Mutating a minibinder against a MarR-family regulator

The target is a MarR-family DNA-binding transcriptional regulator from Gammaproteobacteria, or possibly one domain of it: MNNNALSDTLFDLMHAYRMAMRSELKAKQLGLNSMHVKCLTYIASQEHCTANDIVSHLCRDKAQIARLIKEMVEKQWLRKAAHPKDKRSQLLTLTDQGQQLATLIQQTRTRVQARMRQNLTEAQLASFDAIATTITANLRADNHQE

The starting design is a 71-residue minibinder: SQRNQLYEFLLINPPASASADDVFDAVFDVEEENGNDSGIYTEEELRKIKKKVFGDKAEEPFQRFLQLLRQ

Folding the sequences together gives this model.
């Protein structure tokens, strides 16, 4: 690829964003990794959540999700309950500790987004979103022309 | 940058059970362990990151990646 600047810009932006989230959240001190963050966030957003829902949402194999769930239950972030409508499934709910983490994650996301918006106008933010959307669409399209 | 080359190597051939999240977490874990904020990694750091993402797999592509960085 002869345009290194665009791909370098994207990697630098993603690295900076993920580092800011990790640092602001104090993820290492809390024992949180990216999968924990995604899982807590998803369960907090659902009225009823099963392990299969998490498998589908995170697009990971069942064995990995089972180990993730076991770890999170051992850490007292999640609890299991019988599913009222499907006895083959178990519901996953956040404990008080898990809910506190999910709330902290949301608050951190808000703070990091505020930092990202510093020194930018609404017009600049809209243009950035449109450009990023177009680039994403270009990358997802099948290209048979070359 | 070396960091971008590292990300490209790690993301091209992930194991079926790994994702971009696992790649970024592995890099951040090693950076934090060593206090590395330079984006330039020692071979020891690169091997730790590779092991976190691939385990014992992908050794031949990893050796070729190390050769590329030395150019």
């Amino acid at each position: 690829m002869n345009n290194n600047a665009l791909s370098d810009t994207l990697f630098d932006l993603m690295h900076a964003y993920r580092m800011a989230m990790r640092s602001e959240l104090k993820a290492k001190q809390l024992g949180l990794n990216s999968m924990h963050v995604k899982c807590l966030t998803y369960i907090a957003s659902q009225e009823h959540c099963t392990a299969n829902d998490i498998v589908s949402h995170l697009c990971r194999d069942k064995a990995q999700i089972a180990r993730l769930i076991k770890e999170m239950v051992e850490k007292q972030w999640l609890r299991k309950a019988a599913h009222p409508k499907d006895k083959r499934s178990q519901l996953l709910t956040l404990t008080d500790q898990g809910q506190q983490l999910a709330t902290l994650i949301q608050q951190t996301r808000t703070r990091v987004q505020a930092r990202m918006r510093q020194n930018l106008t609404e017009a600049q933010l809209a243009s950035f979103d449109a450009i990023a959307t177009t680039i994403t669409a270009n990358l997802r399209a099948d290209n048979h022309q070359e | 940058s070396q960091r971008n080359q590292l990300y490209e190597f790690l993301l091209i051939n992930p194991p079926a059970s790994a994702s971009a999240d696992d790649v970024f977490d592995a890099v951040f874990d090693v950076e934090e362990e060593n206090g590395n904020d330079s984006g330039i990694y020692t071979e020891e750091e690169l091997r730790k990151i590779k092991k976190k993402v691939f385990g014992d797999k992908a050794e031949e592509p990893f050796q070729r990646f190390l050769q590329l960085l030395r150019q």

The site is mostly helical. Binder helix 1 lies against target Phe11 and His15, while helix 2 and the preceding loop face target Met14, Met19, Ser34 and the basic residues Arg18, Arg22, Lys38 and Arg60. All structures and binding changes here are computed, and none is confirmed by measurement. Each mutant is made from, and compared with, the incumbent, the best design so far.

1. For binding, F24M with D29M and E32D is predicted to be highly detrimental. In the incumbent, Phe24 rests against target Met14 and Arg18, while Asp29 and Glu32 form salt bridges with target Arg22. The mutant has no reliable pose, so harm from losing the ring or disturbing these acids is only an inference.

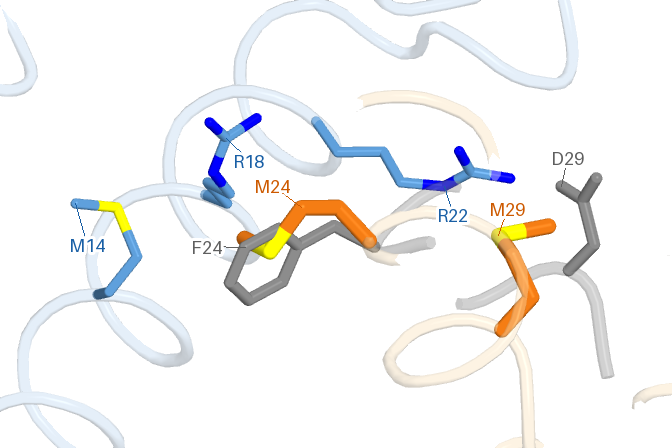
F24M and D29M, laid onto the incumbent's pose near target Met14, Arg18 and Arg22, with old side chains gray, new ones orange and target residues blue. Each close-up shows one of several predicted models, with close polar atoms joined by dashes; the description keeps to bonds found in a majority of the models.

2. With L11R, D22T and E31F, the binder is expected to bind much more loosely. Its Leu11 normally touches target Phe11, Asp22 pairs with target Arg60, and Glu31 only grazes target His15 and Met19. The new placement is uncertain, but charging a hydrophobic contact and removing a salt bridge could both be costly.

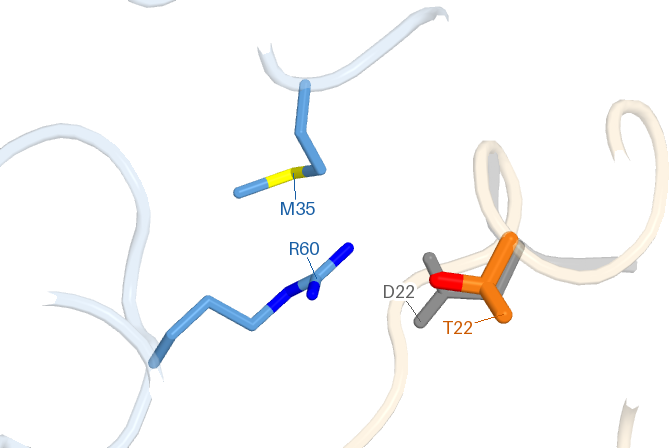
D22T, laid onto the incumbent's pose near target Met35 and Arg60.

3. Binding-wise, the D21N, F28L, E32A mutant is predicted to be about unchanged. Asn21 trades salt bridges with target Arg18 and Lys38 for a hydrogen bond to Arg18. Leu28 still covers target His15, Arg18 and Met19 but no longer reaches Arg22, whose salt bridge to binder position 32 also goes. Binder Asp22 picks up target Lys38, perhaps compensating. The incumbent stays.

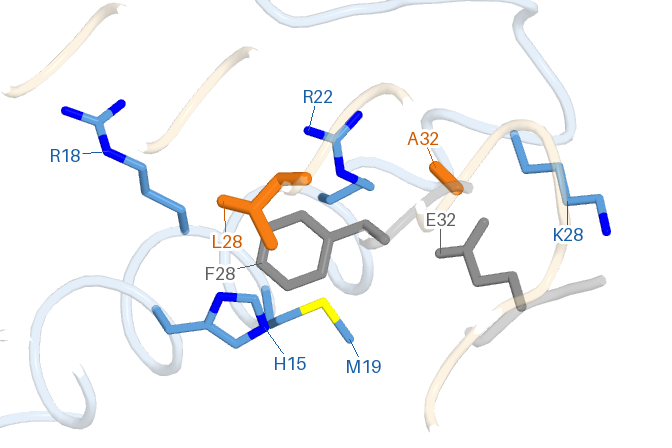
F28L and E32A with target His15, Arg18, Met19, Arg22 and Lys28.

4. The Y7F, D25E, E31D mutant is predicted to bind more weakly than the incumbent. Phe7 lacks the hydroxyl that Tyr7 offers target His15, and Glu25 lengthens an acid that bonds to target Arg22 and Ser34. Either might matter, though no dependable pose shows it.

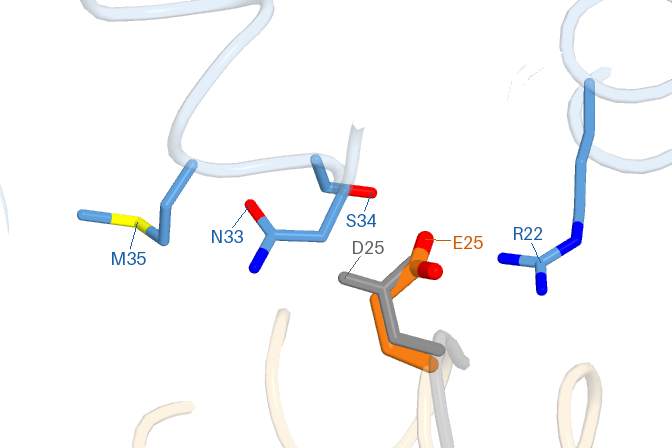
D25E, laid onto the incumbent's pose near target Arg22, Asn33, Ser34 and Met35.

5. For binding, K57E with R64Q is predicted to be beneficial. Neither position, one in a loop and one in helix 4, touches the target steadily before or after, so contacts do not explain the gain. This mutant becomes the incumbent.

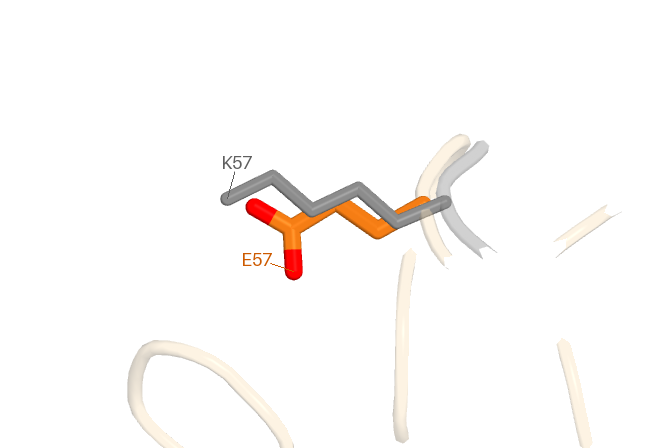
K57E, with no target residue close enough to draw.

6. Once Y7E, S17N and F24D are introduced, the modelled binder holds the target far more loosely. Acids replace the rings that lie against target Phe11, Met14 and Arg18, and the loop serine beside target Gln64 changes too. No credible pose emerges; lost hydrophobic packing is a plausible cause.

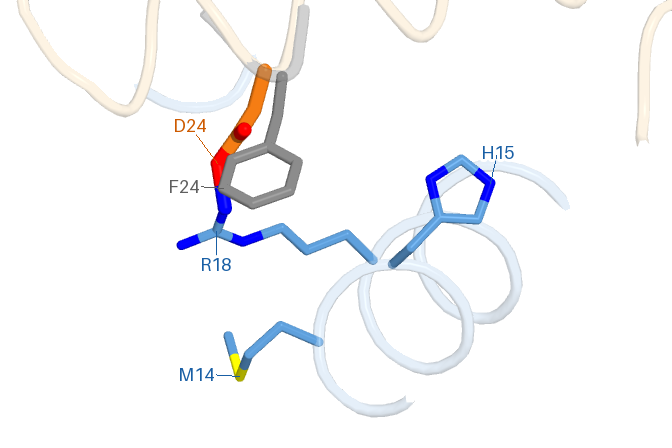
F24D with target Met14, His15 and Arg18.

7. Predicted binding of the F24L, D25L, F28L mutant is severely impaired, and its placement is unresolved. Leu28 is tolerated in mutant 3, so suspicion falls on the other mutations. Leucine is smaller than Phe24 and cannot make Asp25's bonds to target Arg22 and Ser34.

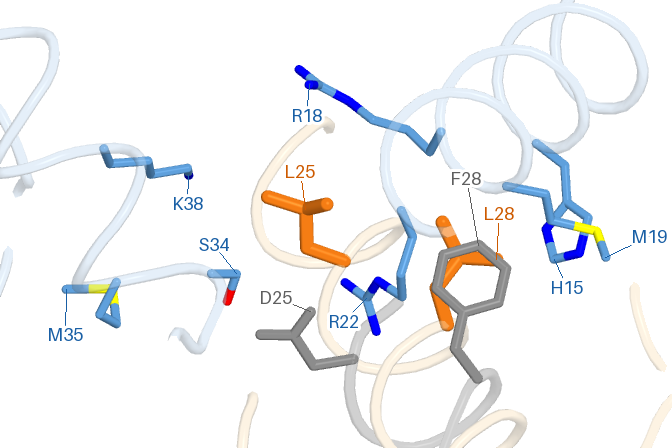
F28L and D25L with nearby target residues, including Arg18, Met19, Arg22 and Ser34.

8. The R3H, S19W, F24Q mutant is expected to bind more weakly than the incumbent. Binder Arg3 and Ser19 hydrogen-bond to target His15 and Arg60, respectively. The mutations shorten the first, greatly enlarge the second and make position 24 polar. Without a trustworthy pose, blame cannot be assigned.

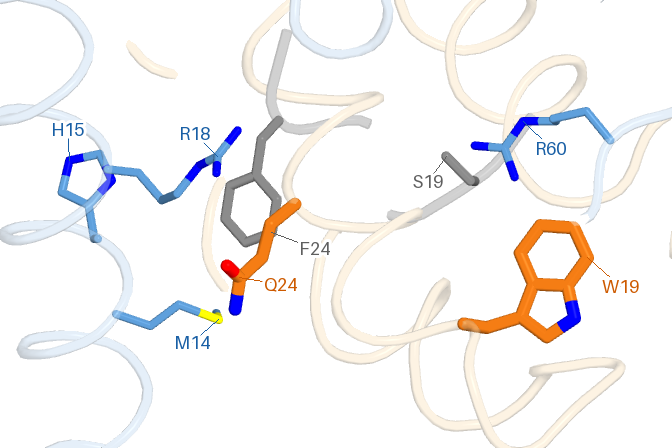
F24Q and S19W with target Met14, His15, Arg18 and Arg60.

9. For binding, F28E with E44D and L66M is predicted to be highly beneficial. Like Phe28, Glu28 lies against target Arg18, Met19 and Arg22, but it adds salt bridges to both arginines. Binder Asp25 now pairs with target Arg18, and binder Glu31 replaces Tyr7 in hydrogen-bonding to target His15. Positions 44 and 66 make no steady contact, so Glu28 is the likeliest cause, though it is not isolated. All three mutations enter the incumbent.

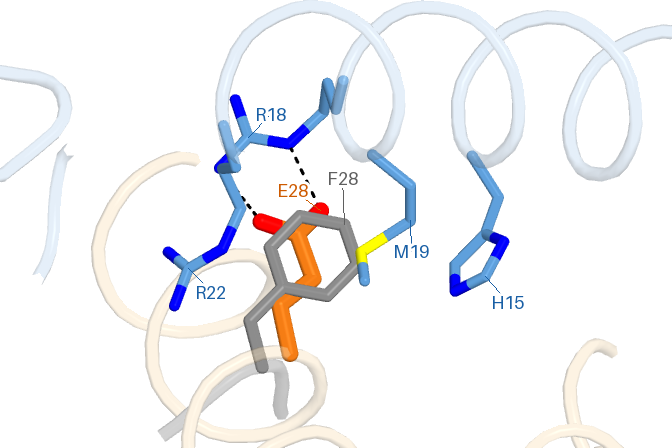
F28E with target His15, Arg18, Met19 and Arg22.

10. With F24L and D25E, the binder is predicted to bind more loosely. Leu24 still touches target Met14 and Arg18. Glu25 keeps the hydrogen bonds to target Ser34 and reaches Asn33, but loses the salt bridge to Arg18. As mutant 4 also hints, the acid's length may matter.

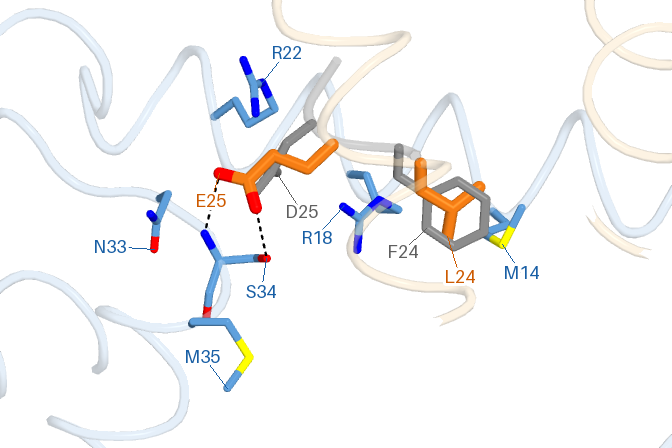
D25E and F24L with nearby target residues, including Met14, Arg18, Asn33 and Ser34.

11. Binding-wise, the N4H, Y7K, E31V mutant is computed to be greatly impaired. In the incumbent, Asn4 hydrogen-bonds to target Asp8, Tyr7 covers target Phe11 and Met14, and Glu31 hydrogen-bonds to target His15. The replacements probably suit these partners poorly, but the pose is too uncertain to tell.

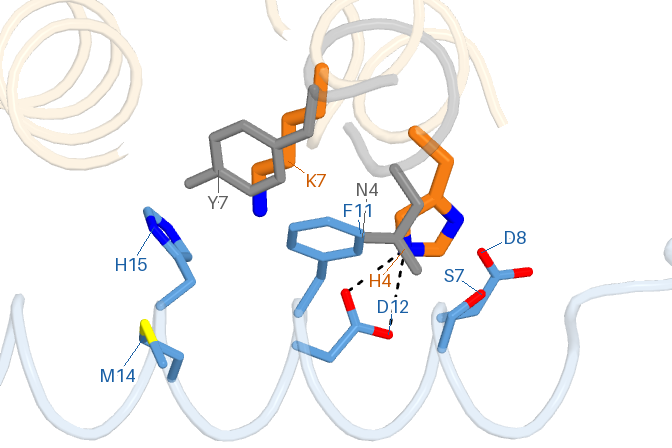
N4H and Y7K with nearby target residues, including Asp8, Phe11, Met14 and His15.

12. The S17D, E28M mutant is expected to show weaker binding than the incumbent. Asp17 preserves the backbone hydrogen bond to target Gln64. Met28 preserves the packing on target Arg18, Met19 and Arg22 but cannot form salt bridges, and binder Asp25 also loses Arg18. This suggests that charge at position 28 adds something packing alone cannot.

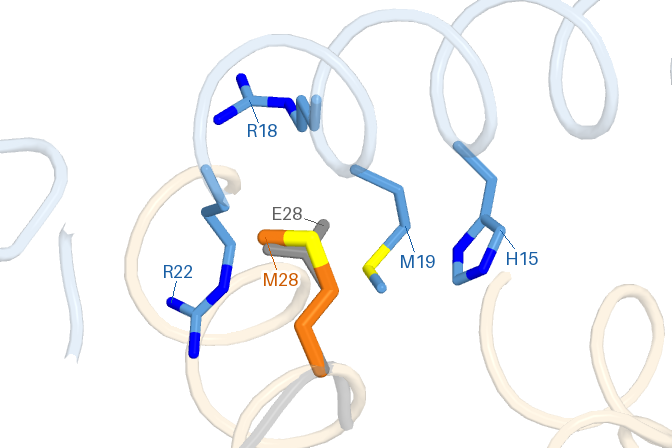
E28M with target His15, Arg18, Met19 and Arg22.

13. For binding, Y7F with F24Y and D29M is predicted to be detrimental. Phe7 and Tyr24 both lose touch with target Met14. Met29 meets target Asn33 instead of pairing with Arg22, and binder Glu28 loses its bridge to that arginine too. Both the hydrophobic and the charged losses may contribute.

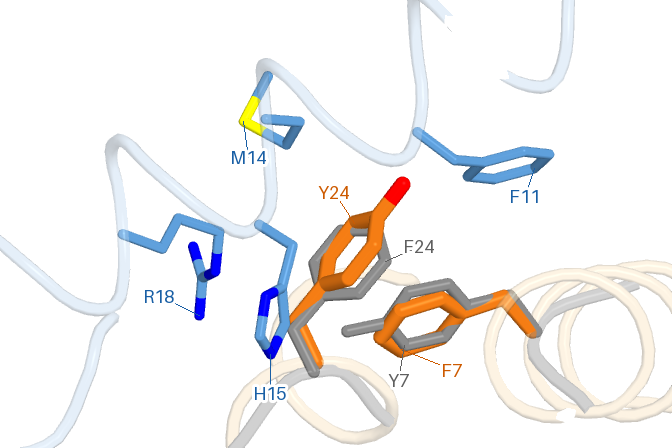
Y7F and F24Y with target Phe11, Met14, His15 and Arg18.

14. Once P14K and E45Q are introduced, the binder is expected to bind more tightly. These loop and helix 3 positions have no lasting target contact in either form, leaving the gain unexplained. Both mutations are carried forward.

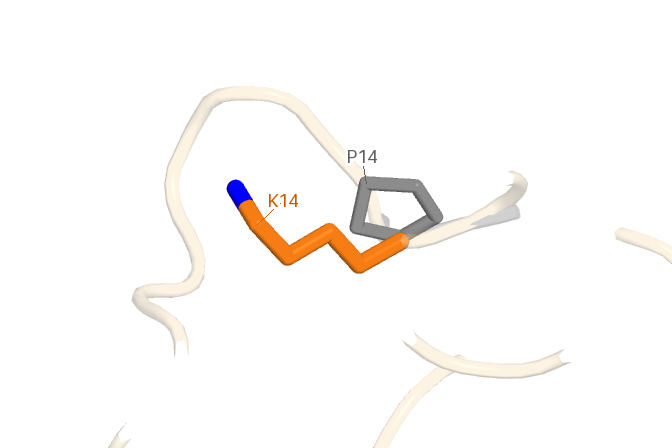
P14K, with no target residue close enough to draw.

15. Predicted binding of the D25L, E32Q mutant is sharply impaired. The mutations remove the charges that pair with target Arg18 and Arg22, and Leu25's side chain cannot hydrogen-bond to target Ser34. No firm pose results, but the outcome echoes mutant 7, which also carries Leu25.

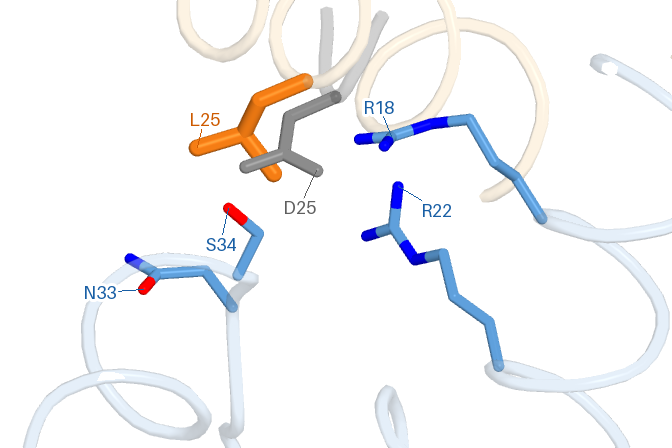
D25L with target Arg18, Arg22, Asn33 and Ser34.

16. The E28A, D29F, E31K mutant is expected to bind more weakly than the incumbent. Ala28 touches only target Met19, Phe29 leans on target Arg22 without a salt bridge, and Lys31 leaves target His15. Binder Arg3 gains a bridge to target Asp12 and binder Tyr7 regains His15, apparently too little to replace the acids.

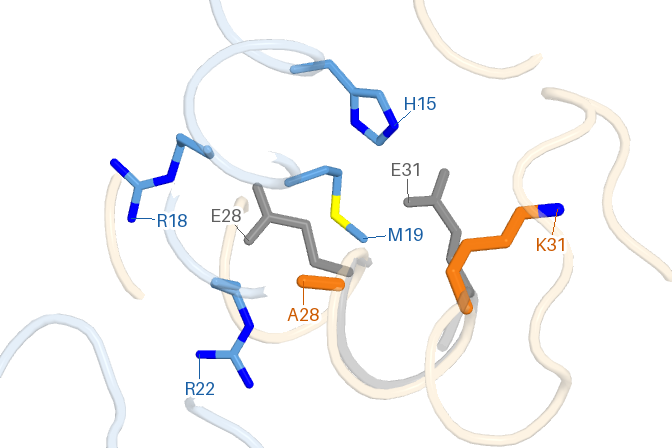
E28A and E31K with target His15, Arg18, Met19 and Arg22.

17. For binding, L11M with D29H is predicted to be highly detrimental. Met11 drops Leu11's contact with target Phe11, and His29 drops Asp29's salt bridge with target Arg22. Binder Phe24 now touches Phe11, which seemingly does not make up for these losses.

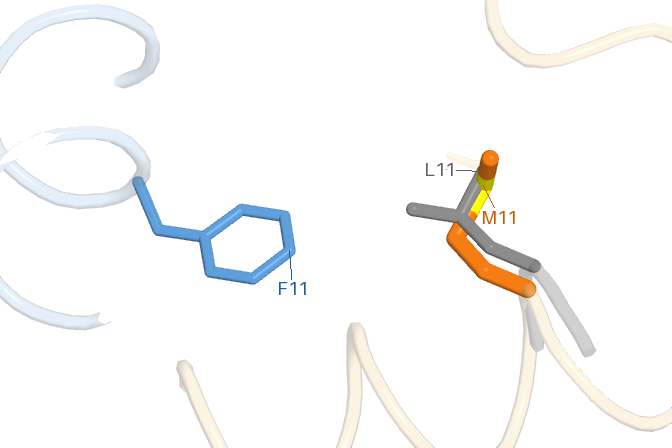
L11M with target Phe11.

Mutant 14 is the best design overall. It carries P14K, F28E, E44D, E45Q, K57E, R64Q and L66M, has a confidently modelled interface, and is predicted to bind far better than the start: SQRNQLYEFLLINKPASASADDVFDAVEDVEEENGNDSGIYTEDQLRKIKKKVFGDEAEEPFQQFMQLLRQ

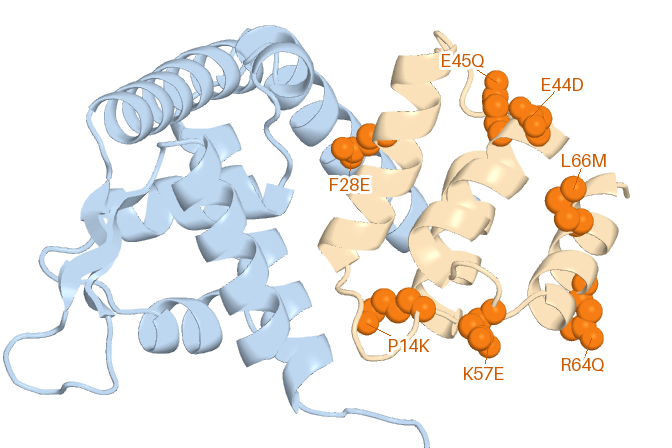
The final complex, with the target pale blue, the binder pale orange and side chains that differ from the start as orange spheres.

The predictions favor an acidic helix 2 facing the target's basic patch. Binder Asp21 pairs with target Arg18 and Lys38, Asp22 with Arg60, Glu28 with both Arg18 and Arg22, and Asp29 and Glu32 with Arg22. Binder position 25 appears to need the short aspartate, which joins target Arg18 and Ser34. The acids at 21 and 32 seem more negotiable.

The predictions also favor keeping binder Tyr7, Leu11 and Phe24 over the hydrophobic patch of target Phe11 and Met14. Around it, binder Asn4 hydrogen-bonds to target Asp8 and Asp12, Glu31 to His15, and Ser19 to Arg60. Avoid charged or polar replacements on that patch, a longer or nonpolar residue at 25, and loss of the acid at 28 or 29. Because every mutant combines mutations, these preferences for individual positions remain inferences.